Target, an aminodeoxychorismate lyase from Gammaproteobacteria (possibly one domain of it): MGGRGYSPTQVSESIVTISAFAFPAHYQAWRDKGLAVGICQQRMGLNPLLAGHKHNNRLEQILLKREMDNAGWDDGVCLDINGKVIETTAANIFWCRDGTMFTPCLRHAGVAGVARRQILELAQQQEIPIVIDEFTLEDLLSAEEVFITNALLEVAPVTQIGQQRLTIGSMTRRFQESSNS

Starting design, a 67-residue minibinder: RRFRFRVRGSVRPLLEAGPPRVALSVQENDDPPFLVAARPRDGRLFARIPQLDVSIEIDAEGTVRPR

The site centered on an exposed target strand, Glu13 to Phe21. The binder's first and second strands paired with it through backbone hydrogen bonds, while other side chains reached target Phe23, Val114, Leu152 and Glu154. Every structure and every effect on binding described here was computed, not measured. Each mutant was made from the best design so far, the incumbent, and its mutations were carried forward only if it took that place.

The first mutant changed binder leucine 24 to phenylalanine and arginine 39 to valine. Leu24 had packed against target Ile18 and Ala20, and Arg39 had formed a salt bridge with Glu154 and a hydrogen bond to Asn180. The calculation disfavored the pair. The ring kept the leucine's partners, but Val39 made no lasting contact, so the lost charge pair may have contributed.

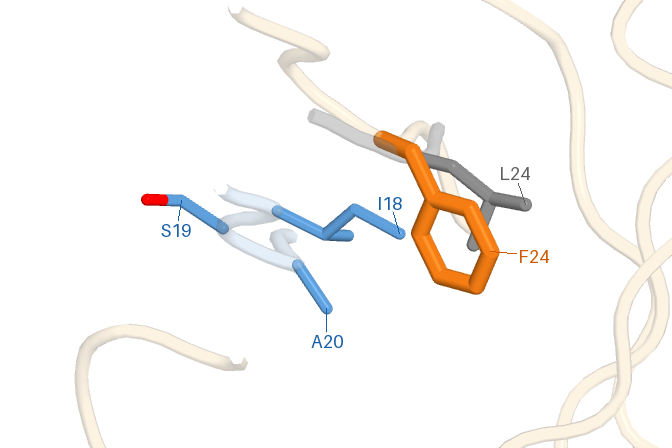
Leucine 24 to phenylalanine near Ile18 and Ala20, with the old side chain gray, the new one orange and target residues blue. Each close-up shows one of several predicted models, with close polar atoms joined by dashes; some don't hold up in repeat predictions, and the text doesn't count them.

Next came leucine 14 to valine and arginine 48 to tyrosine. Leu14, in the binder's helix, had rested on target Ala20 and Phe21, while Arg48 only grazed Gln118. This mutant was disfavored. Val14 reached only Phe21, Tyr48 found no steady partner, and binder Arg39 lost its polar contacts. Any of these could have mattered.

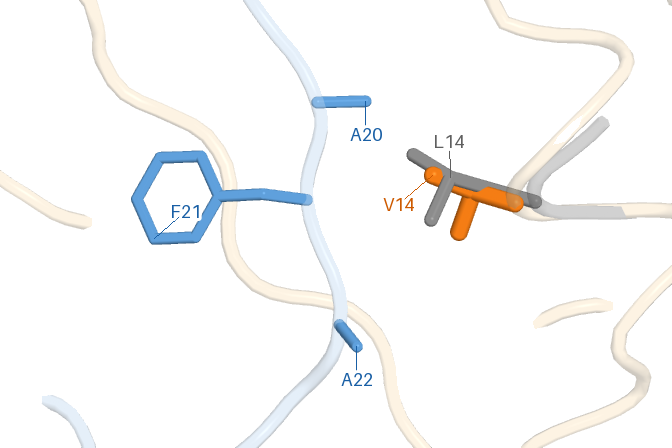
Leucine 14 to valine near target Ala20 and Phe21, with the old binder overlaid on the new pose.

Leucine 14 to proline was combined with valine 22 to alanine and isoleucine 56 to methionine. Unlike Leu14, the latter two had only brushed the target strand region. The calculation was essentially indifferent, and the incumbent stayed. Pro14 left the interface, but binder Val11 now packed on Ala20 and Phe21, and Arg8 gained a backbone hydrogen bond to Ala20. These neighbors probably compensated.

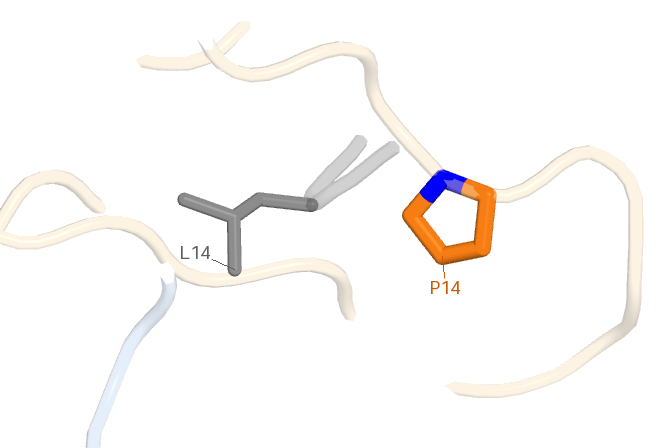
Leucine 14 to proline, with the old binder overlaid on the new pose and no target residue near enough to draw.

Alanine 23 to lysine was paired with glutamate 28 to leucine. Ala23 had bonded to the backbone of target Phe21 and nestled against Phe21, Phe23 and Leu152; Glu28 had hydrogen-bonded to Ser14. The result was disfavored. Lys23 retained the backbone bond but packed only on Phe23, and Leu28 hardly met the target. A charge among nonpolar groups and a lost hydrogen bond were both plausible costs.

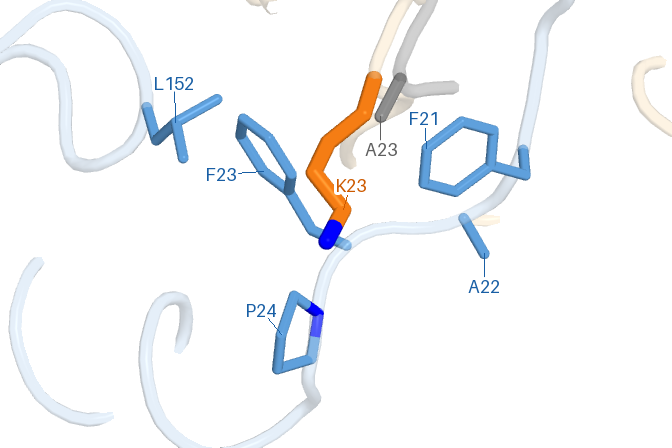
Alanine 23 to lysine beside target Phe21, Phe23 and Leu152.

Another mutant took serine 25 to glutamate and asparagine 29 to aspartate. Ser25 had paired with the backbone of target Ser19, and Asn29 had packed on Ser14 and hydrogen-bonded to the Ile15 backbone. The calculation favored it, and it became the incumbent. Those contacts survived, and Glu25 added packing on Phe21, as glutamate's methylene groups allow. That may have helped, as might the added negative charge on an arginine-rich binder, but the two mutations were not separated.

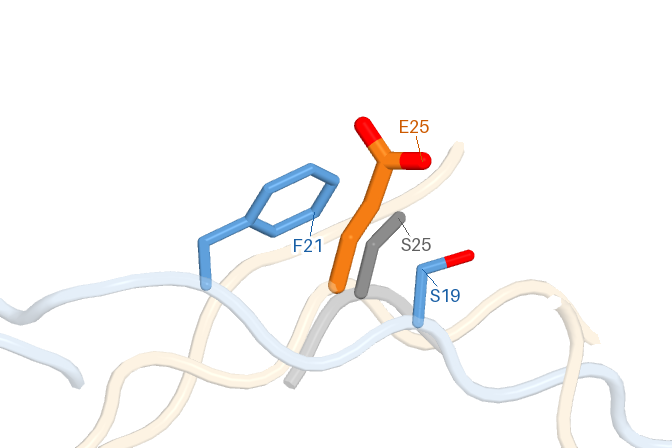
Serine 25 to glutamate beside target Ser19 and Phe21.

Leucine 24 to phenylalanine returned, with glutamine 27 to threonine and arginine 39 to lysine. Leu24 had lain on target Ile18 and Ala20, Gln27 had paired with the Thr17 backbone, and Arg39 with Glu154. This combination was strongly disfavored. Positions 24 and 27 kept their contacts, but Lys39 formed no salt bridge despite its charge. The earlier mutant with Phe24 had also lost that bridge, so the effects of ring and bridge remained entangled.

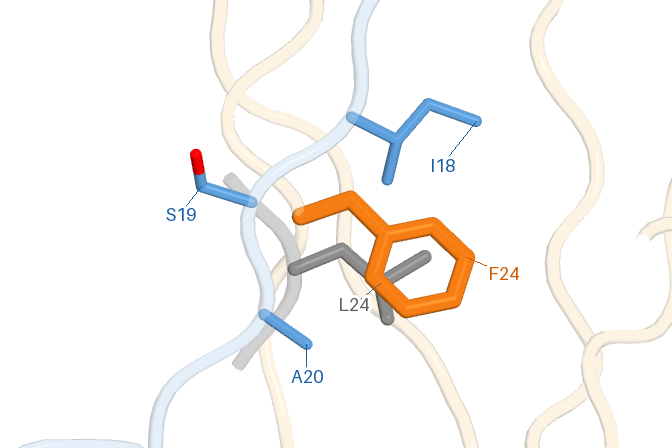
Leucine 24 to phenylalanine beside target Ile18, Ser19 and Ala20.

Arginine 8 to tyrosine came with aspartate 29 to serine. Arg8 had touched target Thr17 and the Ile18 backbone, while Asp29 held Ser14 and Ile15. The calculation disfavored them. Tyr8 preserved the arginine's contacts, but Ser29 kept only its backbone pairing, and binder Arg6 let go of Thr17. Thinner side-chain support along the strand was a likely cause.

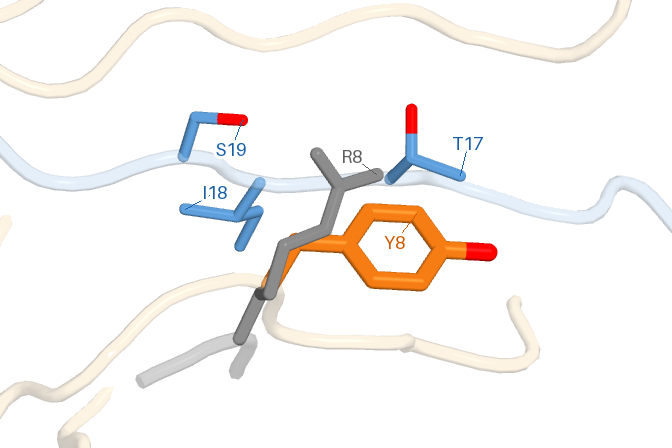
Arginine 8 to tyrosine near target Thr17 and Ile18.

Phenylalanine 3 to isoleucine was tried with valine 22 to isoleucine. Phe3 had covered target Ser14 and Val16, whereas Val22 was marginal to the interface. The mutant was disfavored. Ile22 stayed marginal, Ile3 touched only Val16, and the bridge from binder Arg39 disappeared. A branched side chain apparently covered less of the strand than a flat ring.

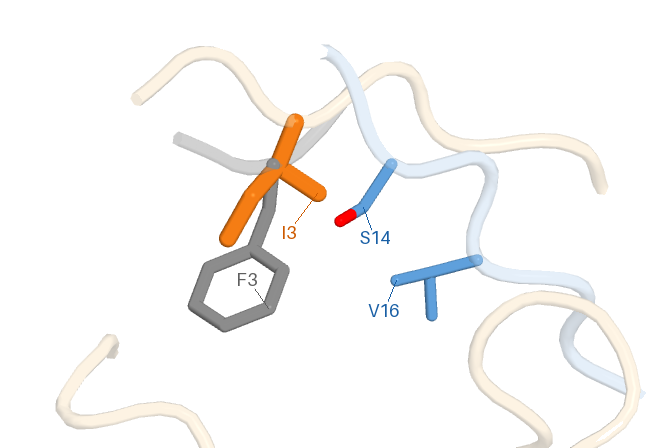
Phenylalanine 3 to isoleucine beside target Ser14 and Val16.

Valine 22 to isoleucine then accompanied arginine 6 to histidine. Arg6 had packed on target Ile15 and Thr17, hydrogen-bonded to Thr17, and paired with the backbones of Val16 and Ile18. The calculation disfavored this heavily. His6 kept only the backbone bonds, and Ile22 again added little. Histidine probably lacked the reach to lie across the strand.

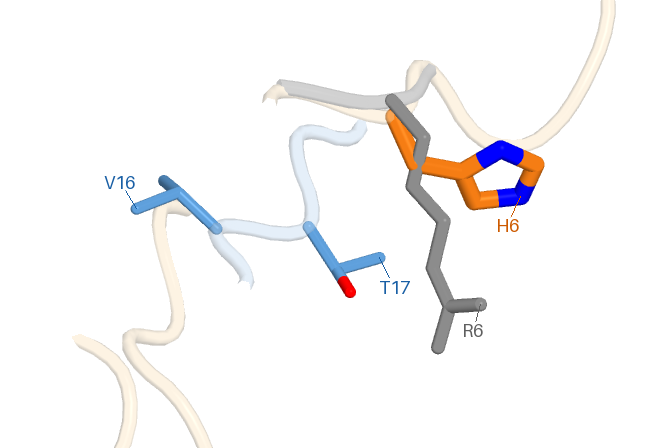
Arginine 6 to histidine near target Val16 and Thr17, with the old binder overlaid on the new pose.

The next mutations were valine 7 to threonine and glutamate 25 to tyrosine. Val7 had skimmed target Ile18, and Glu25 had met Ser19 and Phe21. Together they were strongly disfavored. Both new residues kept the same partners, so the contacts did not explain the drop.

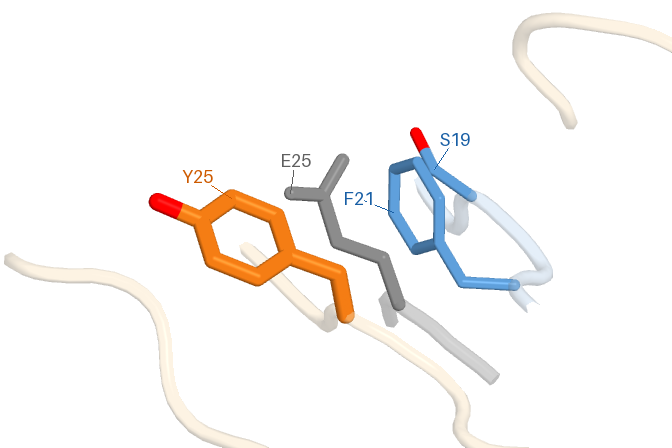
Glutamate 25 to tyrosine beside target Ser19 and Phe21.

Arginine 6 to valine was joined by aspartate 29 to glutamine. Both old residues had engaged target Ile15, with Arg6 also on Thr17 and Asp29 on Ser14. The incumbent was favored over this mutant. Gln29 maintained its contacts and added packing on Ile15, but Val6 made only backbone bonds, again suggesting a need for reach at position 6.

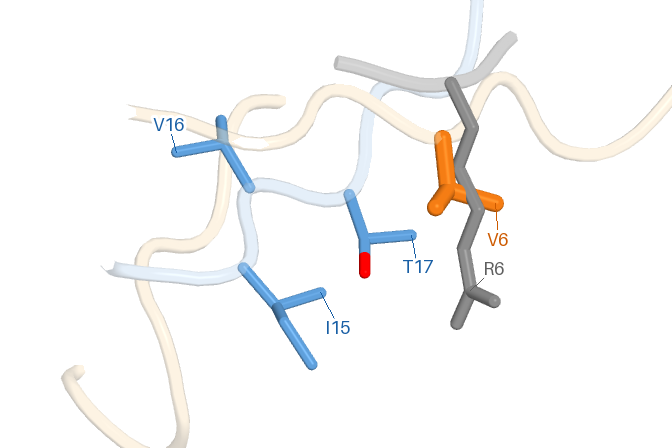
Arginine 6 to valine near target Ile15, Val16 and Thr17.

Phenylalanine 3 to leucine and valine 7 to isoleucine followed, replacing the ring over target Ser14 and Val16 and a light touch on Ile18. The calculation disfavored the changes. Ile7 now packed on Ile18, but Leu3 missed Ser14, just as isoleucine had. The ring's breadth may have been the more valuable feature.

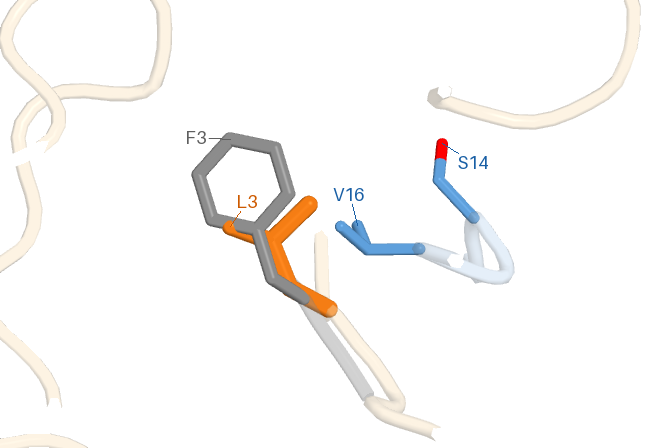
Phenylalanine 3 to leucine beside target Ser14 and Val16.

A triple mutant took arginine 6 to glycine, alanine 23 to leucine and arginine 39 to valine. The old residues had contacted target Ile15 and Thr17, Phe21 and Phe23, and Glu154, respectively. It was disfavored by a wide margin. Leu23 added Leu152, but Gly6 kept only backbone bonds, Val39 lost the bridge, and binder Pro50 and Gln51 left Val114. These losses, along with glycine's poor strand propensity, probably outweighed the gain.

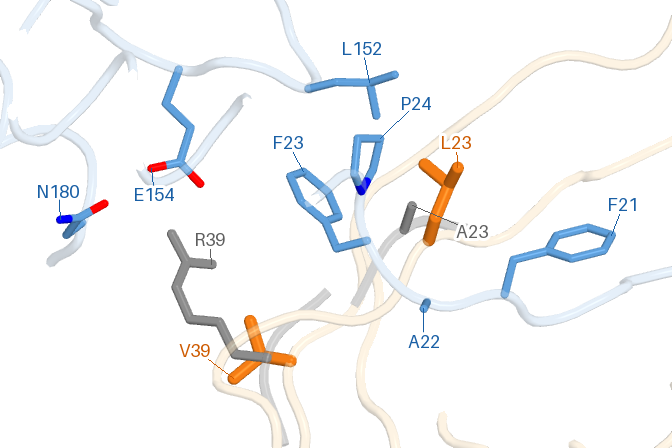
Alanine 23 to leucine and arginine 39 to valine near target Phe21, Phe23, Leu152 and Glu154.

Arginine 8 to histidine was combined with arginine 21 to tyrosine. Arg8 had packed on target Thr17. Arg21 had lain against Phe23 and the like-charged Arg31, bridged to Glu154 and hydrogen-bonded to Asn180. The calculation strongly disfavored the pair. Tyr21 packed on Phe23, Gln28 and Arg31 without either polar bond, and both His8 and binder Arg6 lost Thr17. Relieving the repulsion apparently did not repay these losses.

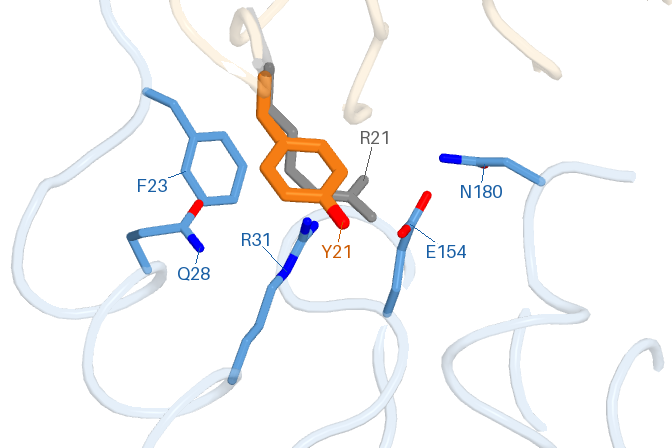
Arginine 21 to tyrosine among target Phe23, Gln28, Arg31 and Glu154.

Valine 7 to leucine and glutamate 25 to asparagine altered a faint contact with target Ile18 and the packing on Phe21. This mutant was disfavored. Leu7 reached Ile18 as binder Phe5 lost it, and Asn25 no longer touched Phe21. Since tyrosine had touched Phe21 in a mutant that also fared poorly, glutamate's charge may have mattered, although position 7 changed both times.

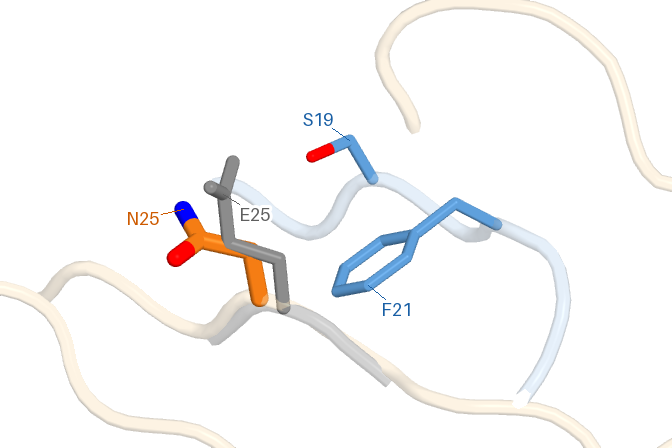
Glutamate 25 to asparagine beside target Ser19 and Phe21.

In the binder's third strand, leucine 35 to proline, alanine 37 to proline and proline 40 to alanine were made together. Leu35 and Ala37 had packed on target Leu152, and Pro40 had no steady partner. The calculation favored this mutant, which became the incumbent. Both new prolines held Leu152, Pro37 added Ala151, and binder Pro32 gained His55, while Ala40 stayed clear of the target. Proline's compact, rigid ring may have fitted the segment to these loops, though no mutation could be credited alone.

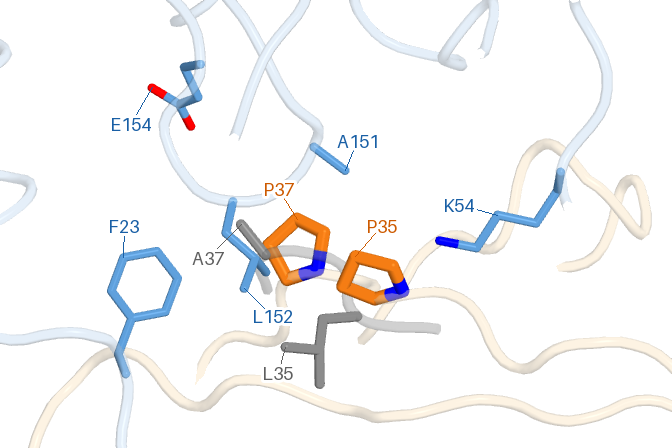
Leucine 35 to proline and alanine 37 to proline near target Lys54, Ala151 and Leu152.

Alanine 23 to methionine and proline 32 to histidine came next. Ala23 had packed on target Phe23 and Leu152, and Pro32 on His55 and Asn56. The pair was disfavored. Met23 traded Phe23 for Phe21, and His32 kept only Asn56. The smaller residues probably fitted more closely.

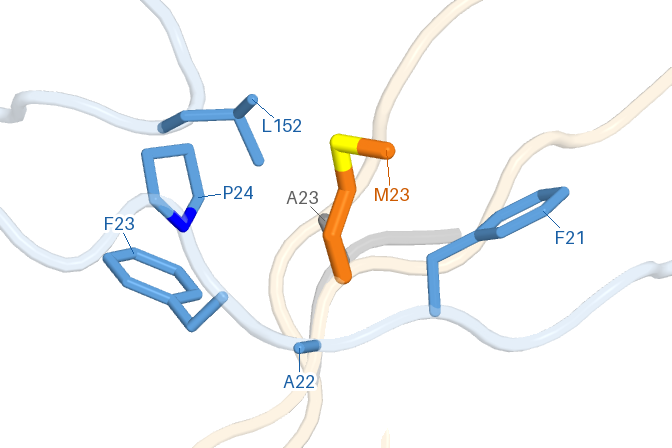
Alanine 23 to methionine beside target Phe21, Phe23 and Leu152.

Arginine 6 to glutamate was tested with alanine 23 to glutamine and leucine 45 to phenylalanine. Arg6 had held target Ile15 and Thr17, Ala23 had met Phe23 and Leu152, and Leu45 had grazed Ala20. The calculation disfavored the trio. Glu6 lost Thr17, Gln23 exchanged Phe23 for Phe21 and bonded to the Ala22 backbone, and Phe45 remained peripheral. Every replacement of Arg6 had now lost Thr17, making that a likely contributor.

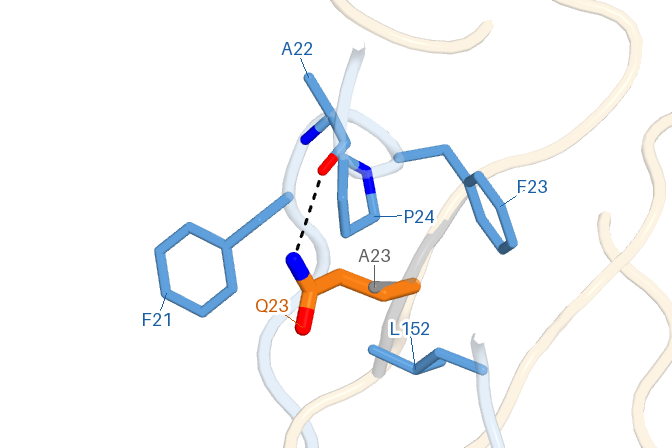
Alanine 23 to glutamine near target Phe21, Ala22 and Phe23.

The best design overall carried Glu25, Asp29, Pro35, Pro37 and Ala40, and the calculation strongly favored it over the start: RRFRFRVRGSVRPLLEAGPPRVALEVQEDDDPPFPVPARARDGRLFARIPQLDVSIEIDAEGTVRPR

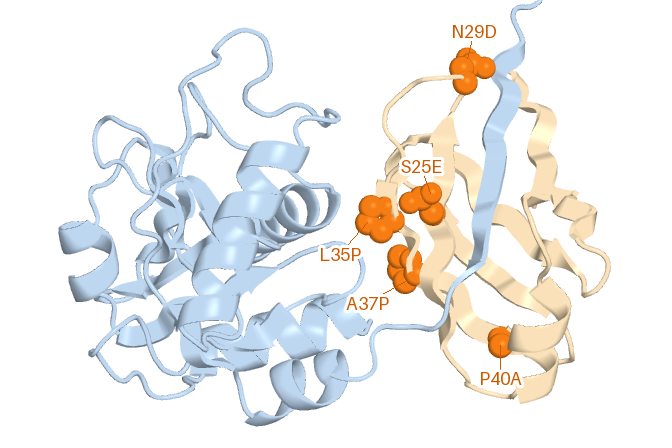
The final complex, with the target pale blue, the binder pale orange and side chains that differ from the start as orange spheres.

The predictions favored a binder that paired its backbone with target Ser14 through Phe21 and covered that strand with side chains. These included an aromatic ring at binder position 3 over Ser14 and Val16, arginines at 6 and 8 against Thr17, leucine at 24 on Ile18 and Ala20, and acidic residues at 25 by Phe21 and at 28 and 29 by Ser14. Beyond the strand, they favored a small residue at 23 against Phe23 and Leu152, prolines at 32, 35 and 37 against the target's loops, and arginine at 21 opposite Glu154.

Mutants that enlarged Ala23 or Leu24, removed the Phe3 ring, or replaced Arg6, Arg8 or Arg21 were disfavored. So were those replacing Arg39, although it made no steady contact in the final model. Because mutations always came in groups, these were inferred preferences, best supported at positions 6 and 23, where several different replacements pointed the same way.